How do you cover a greasy patch that is ringed with charges? This site on a protein adenylyltransferase offers leucine, phenylalanine and isoleucine side chains along a helix, with acidic and basic residues close by and a strand alongside. A binder has to suit both kinds of surface at once.

Target sequence: MISPHQKEYSSREEILSELKGLHGKLESEYHVQEIGLFGSIVRGDATDSSDIDILVSFSQIPDLFTFIRLEHYLTEIFNKKVDLVLKDSLKPYIRKYILSEVVYA

Starting design, a 63-residue minibinder with three helices: MKKYTLEEFLRIVYEFFRQEEEAERQGKKIEPDEEMLRISLEYLLEEGFNEVLRLAREYREKQ

Computed backbone of the complex, before any changes:
Amino acid sequence: MISPHQKEYSSREEILSELKGLHGKLESEYHVQEIGLFGSIVRGDATDSSDIDILVSFSQIPDLFTFIRLEHYLTEIFNKKVDLVLKDSLKPYIRKYILSEVVYA
Amino acid sequence: MKKYTLEEFLRIVYEFFRQEEEAERQGKKIEPDEEMLRISLEYLLEEGFNEVLRLAREYREKQ
């Protein structure tokens, strides 16, 4: 049996705690207004291979490079693929569904 | 008129971040130039923010 040393952010509480700790930096450096967790992690059906679905809004909408840079940053923090989603670009029906389950940090 | 197809643009974005990683190892920072920012805005206006990001992720995964 192999004894893996991988950190795994599979608990929504662990991910939310980390996001709360980052909020000041995210706000000052990236203009993040809201940041929250949704998807399989929140619903409780995540697997080890599941992405971390993060909903974000901004006080100032960033350029594409800044948004991708933020996504890469969060991926490195969690050591797990992050799917960063812009709240204001969601279609109405999908937006309503995601907002019904999102847990904000 | 756009200088690049969407796929060519996504390749350039991916290459930029690869170069940024190398620059960081050397203690340097790089930024996209004005042309890159302008072209990225054109694609965001045309395709939508979340769509461009989805395509960029798919491109990255295939590299």

All structures and outcomes here come from comparing computed models, and none is measured. Each mutant is made from the best design so far, the incumbent, and judged against it. Mutations are always in the binder, and target residues are marked as such.

## Mutant 1: S40F

Is S40F a good idea or a bad idea for binding? A bad idea; predicted binding drops. S40, on helix 2, sits against target L64 and F65. Phenylalanine might seem a natural partner for them, but the mutant cannot be placed reliably on the target. The ring may be too large for the space serine occupies.

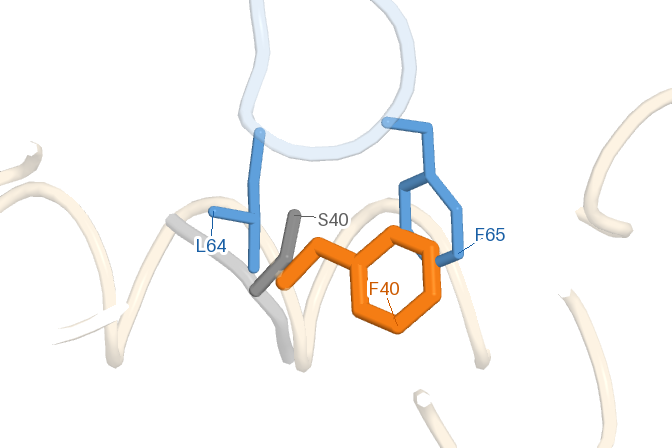
S40F, laid onto the earlier design's pose near target L64 and F65, with the old side chain gray, the new one orange and target residues blue. Only one of the repeated predictions is pictured each time, with dashes for its possible hydrogen bonds; the text counts only contacts that most of the models share.

## Mutant 2: R60N

Is R60N worth pursuing? Not for binding, which is predicted to stay about the same. R60, on helix 3, has no steady target contact at this stage, so there may be little to lose. The mutant's placement is uncertain, and R60 stays.

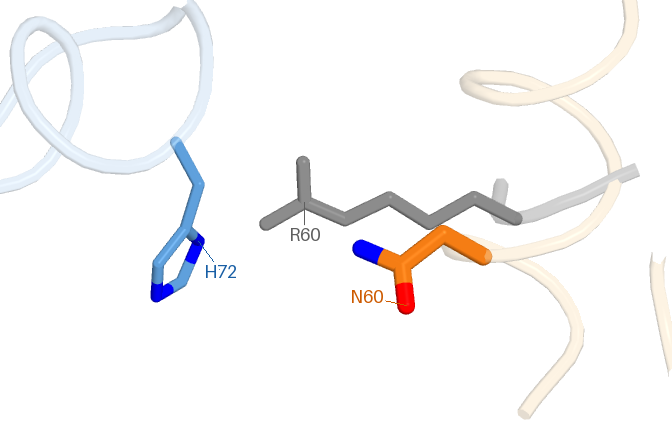
R60N beside target H72.

## Mutant 3: E24K

E24K: keep or toss, binding-wise? Keep; predicted binding improves greatly. E24, on helix 1, has no consistent partner, whereas lysine forms a salt bridge with target E76. Reversing the charge probably turns an unhelpful neighbor of that acid into an attractive one. This mutant becomes the incumbent.

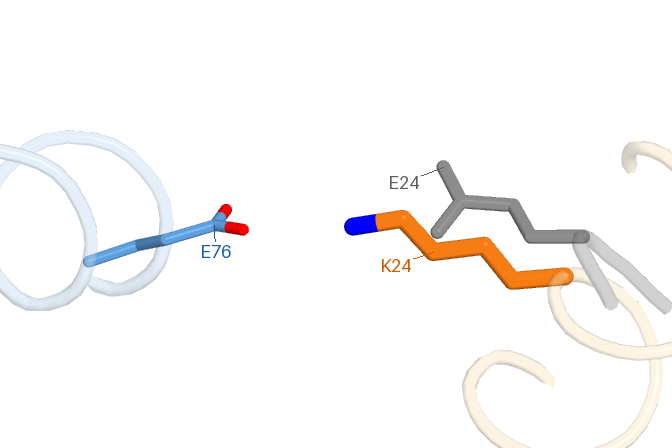
E24K beside target E76.

## Mutant 4: L44K

Would L44K hurt how this binder sticks to the target? Yes, it is predicted to hurt badly. L44, on helix 2, rests against target L64, and with lysine no dependable binding arrangement emerges. A likely cause is the cost of pushing a charge into a contact between two leucines.

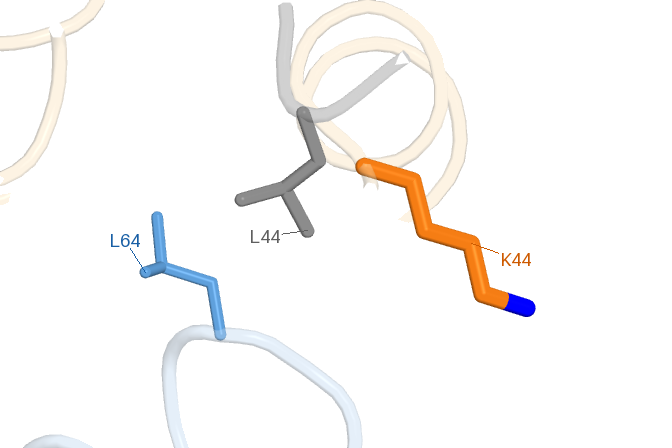
L44K, overlaid on the earlier pose, with target L64.

## Mutant 5: N50S

Where does N50S stand relative to the incumbent? Far behind in predicted binding. N50, on helix 3, hydrogen-bonds to the backbone of target L86, while serine only grazes target S89, apparently too short to keep that link. Packing also shifts around target L64 and F65, and binder K24 loses its salt bridge.

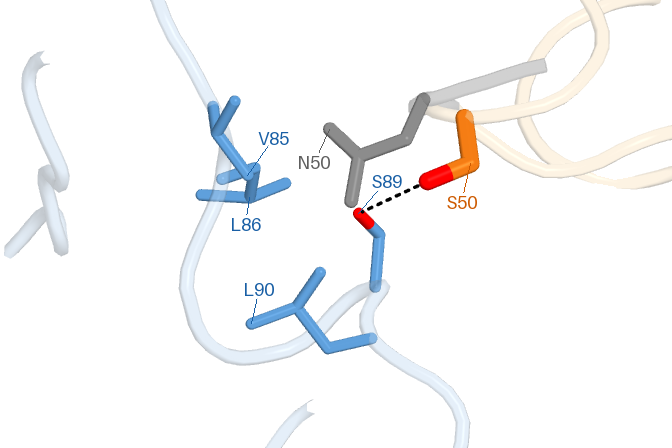
N50S with target V85, L86, S89 and L90.

## Mutant 6: E20Y

Is E20Y worse at binding than the incumbent? Yes, it is predicted to be much worse. E20, on helix 1, forms a salt bridge with target R69. Tyrosine removes the charge and adds bulk, and either could explain why the mutant finds no convincing fit.

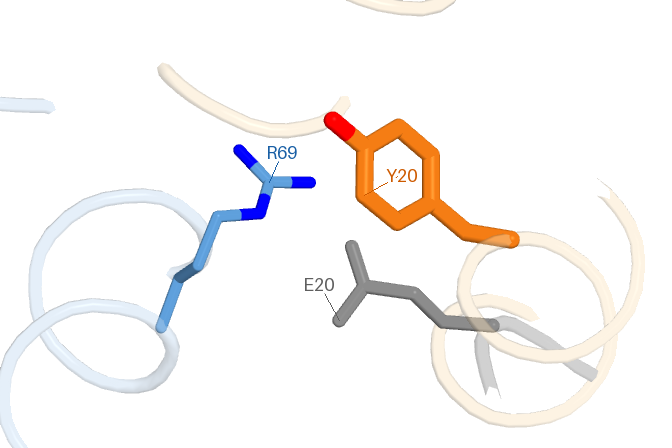
E20Y, overlaid on the earlier pose, with target R69.

## Mutant 7: N50R

N50R: good idea or bad idea? Bad idea; modelled binding drops sharply. Arginine trades the hydrogen bond to target L86's backbone for one to target S89's, and lies against target S89 and K91. That brings two positive charges together, which may compound the loss. Contacts from binder helices 1 and 2 also rearrange.

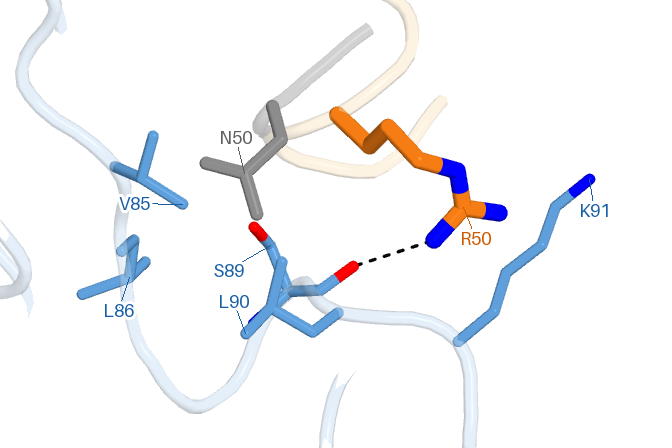
N50R with target V85, L86, S89, L90 and K91.

## Mutant 8: E20Q

Is E20Q worth pursuing? No, it is expected to bind far worse. Glutamine is nearly the size of glutamate but cannot form a salt bridge with target R69, and the mutant's position on the target is unclear. Taken with E20Y, this points to charge as the important property.

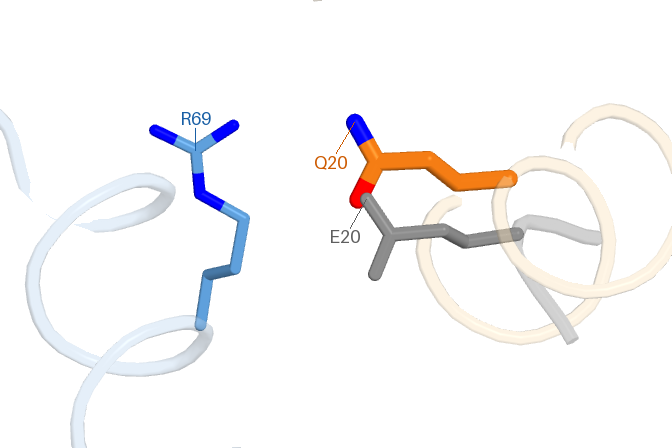
E20Q beside target R69.

## Mutant 9: E31G

Keep or toss E31G? Toss; computed binding worsens greatly. E31, in the loop after helix 1, makes a second salt bridge to target R69. Glycine gives no trustworthy model of the complex. It both removes the acid and makes the backbone more flexible, and this mutant cannot separate those effects.

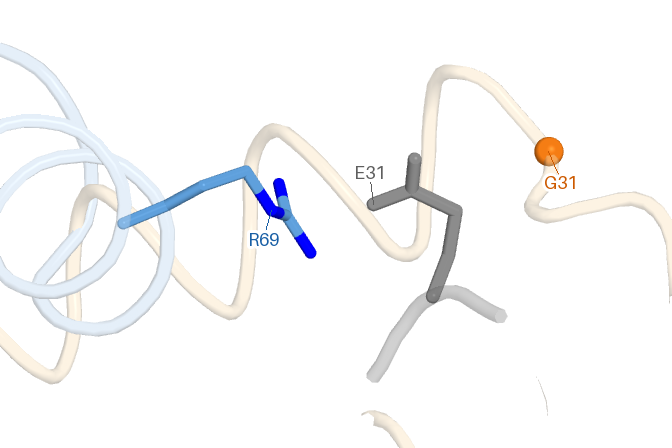
E31G, overlaid on the earlier pose, with target R69.

## Mutant 10: F16D

Would F16D hurt the binder's grip? Yes, severely, according to the prediction. F16, on helix 1, presses against target F65, and the aspartate mutant has no settled placement. A small charged group is presumably a poor cover for an aromatic ring.

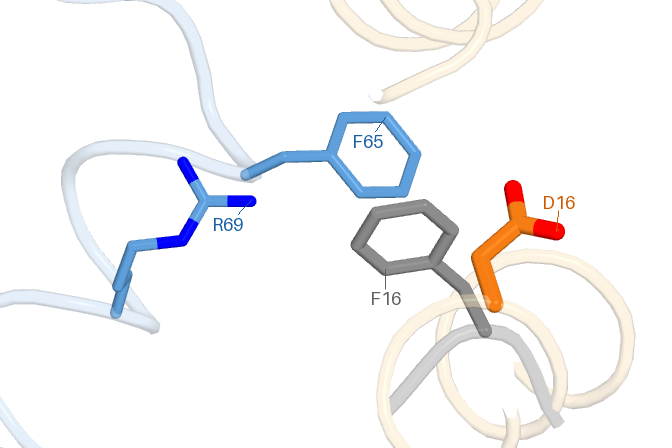
F16D, overlaid on the earlier pose, with target F65 and R69.

## Mutant 11: F9I

Where does F9I stand against the incumbent? Far behind in modelled binding. F9, on helix 1, touches target L64, and isoleucine leaves the binding geometry in doubt. Being hydrophobic is apparently not enough: the ring's reach or shape may matter, either at the interface or within the binder's own fold.

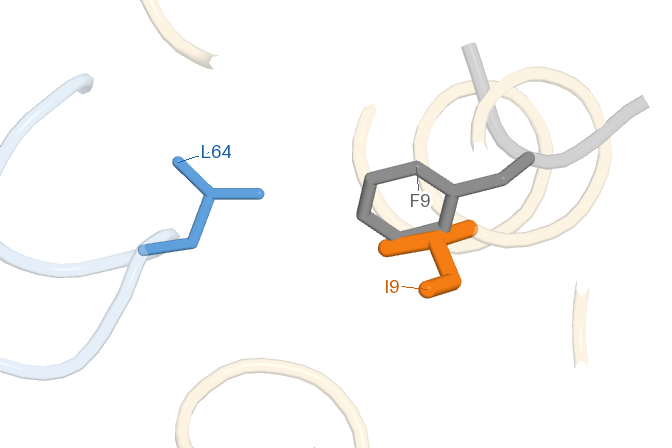
F9I beside target L64.

## Mutant 12: N50V

Does N50V bind worse than the incumbent? Yes, far worse in the prediction. Valine's side chain cannot replace asparagine's hydrogen bond to the backbone of target L86, and may be too short to compensate by packing. The model is too uncertain to show new contacts.

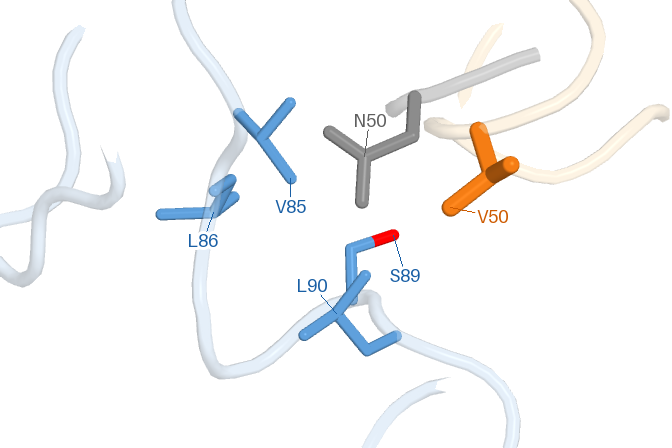
N50V, overlaid on the earlier pose, with target V85, L86, S89 and L90.

## Mutant 13: L53I

Is L53I a good idea or a bad one? A good one; predicted affinity rises. At this helix 3 position, both side chains nestle against target L64, F67 and I68. Isoleucine's branching may fit better, but the unchanged contacts do not explain the gain. The incumbent is now E24K+L53I.

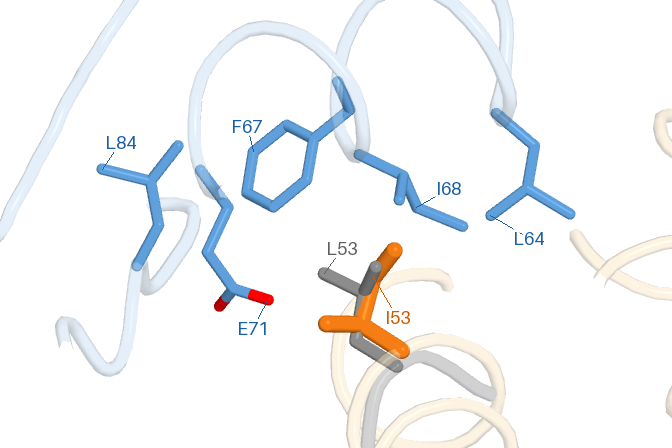
L53I with target L64, F67, I68, E71 and L84.

## Mutant 14: N50M

Is N50M worth pursuing? Not for binding; the prediction is essentially unchanged. Methionine gives up the hydrogen bond to target L86's backbone but still leans on that residue and also reaches target F67. Nearby, binder F49 loses a backbone hydrogen bond to target S89 and gains contact with target P62. New packing plausibly offsets the lost polar contacts. The incumbent keeps N50.

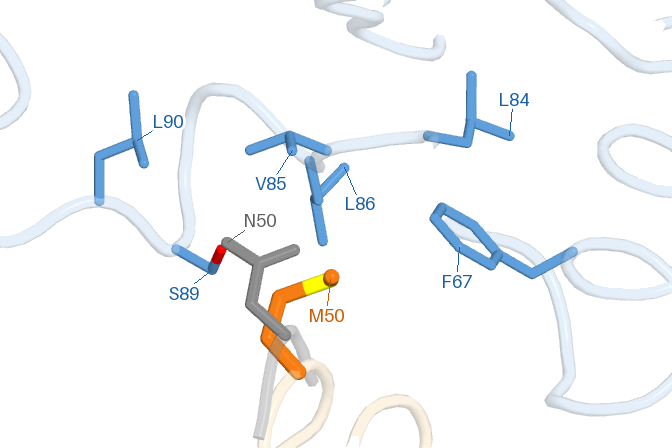
N50M with target F67, L84, V85, L86, S89 and L90.

## Mutant 15: F17S

F17S: keep or toss? Toss; predicted binding falls steeply. F17, on helix 1, spans target F65, I68, R69 and H72, while serine offers only a hydrogen bond to that histidine. Binder I30 and E31 also lose their links to target R69. New packing elsewhere, including binder Y14 against target I68, seems unable to replace the ring.

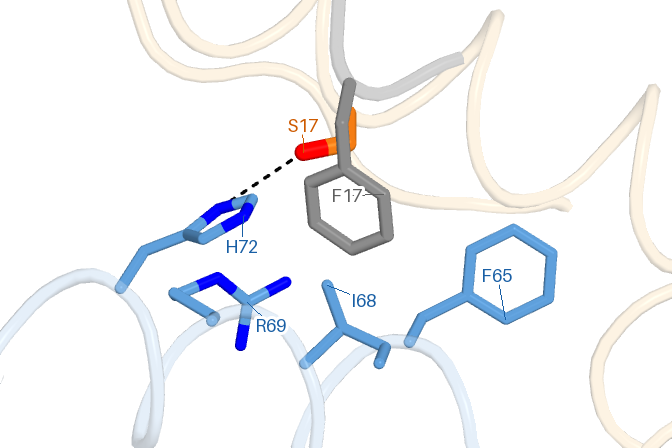
F17S with target F65, I68, R69 and H72.

## Mutant 16: E20D

Is E20D worse at binding than the incumbent? No, it is predicted to be far better. Aspartate keeps the salt bridge to target R69, consistent with the need for charge suggested by E20Y and E20Q. Its shorter side chain may lose less freedom on binding. The contacts do not fully explain the gain, however: binder E31 loses its bridge to target R69, and binder K29 brings a like charge against that arginine. E20D is carried forward.

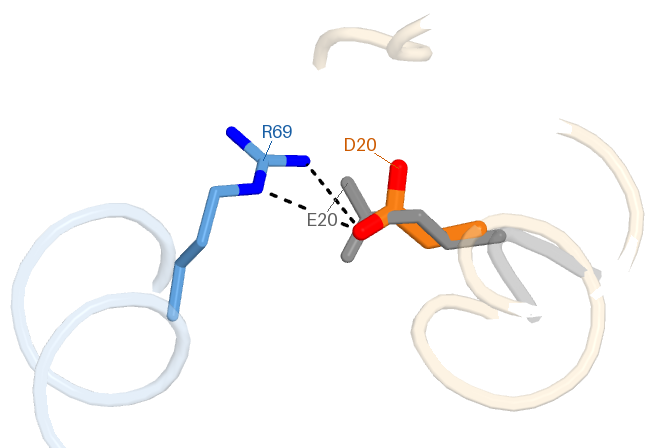
E20D beside target R69.

## What the target wants

The best design overall is E20D+E24K+L53I, which has a confidently modelled interface and is predicted to bind far better than the start.

Final sequence: MKKYTLEEFLRIVYEFFRQDEEAKRQGKKIEPDEEMLRISLEYLLEEGFNEVIRLAREYREKQ

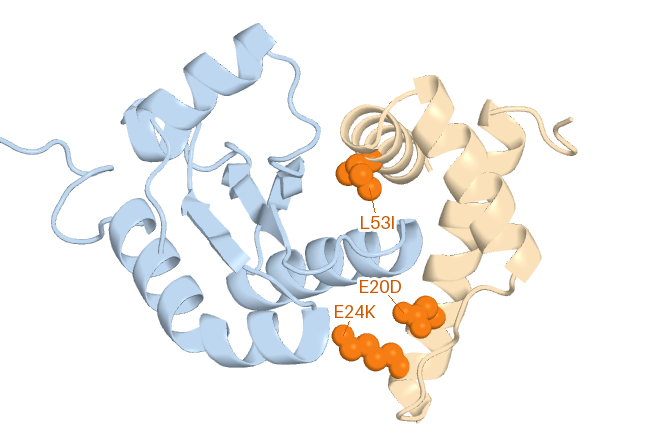
The final complex, with the target pale blue, the binder pale orange and the side chains changed by E20D+E24K+L53I as orange spheres.

The predictions favor a closely fitted hydrophobic cover over target L64, F65, F67 and I68. In the binder, that means phenylalanines at 9, 16 and 17, leucine at 44, isoleucine in preference to leucine at 53, and a small residue at 40.

Around that patch they favor complementary charges: an acid at binder position 20, preferably aspartate, for target R69, and lysine at 24 for target E76. Binder position 50 appears to need contact with target L86, through asparagine's hydrogen bond or methionine's packing, though methionine is tested only alongside L53I. Binder R57 pairs with target E71 and D83, and binder E61 with target K81, but no mutant tests either.

In the binder, the predictions argue against charges at 16 or 44, a bulky ring at 40, loss of the rings at 9 or 17, a neutral residue at 20, and serine, valine or arginine at 50. They also disfavor glycine at 31, even though the final design does without that position's salt bridge.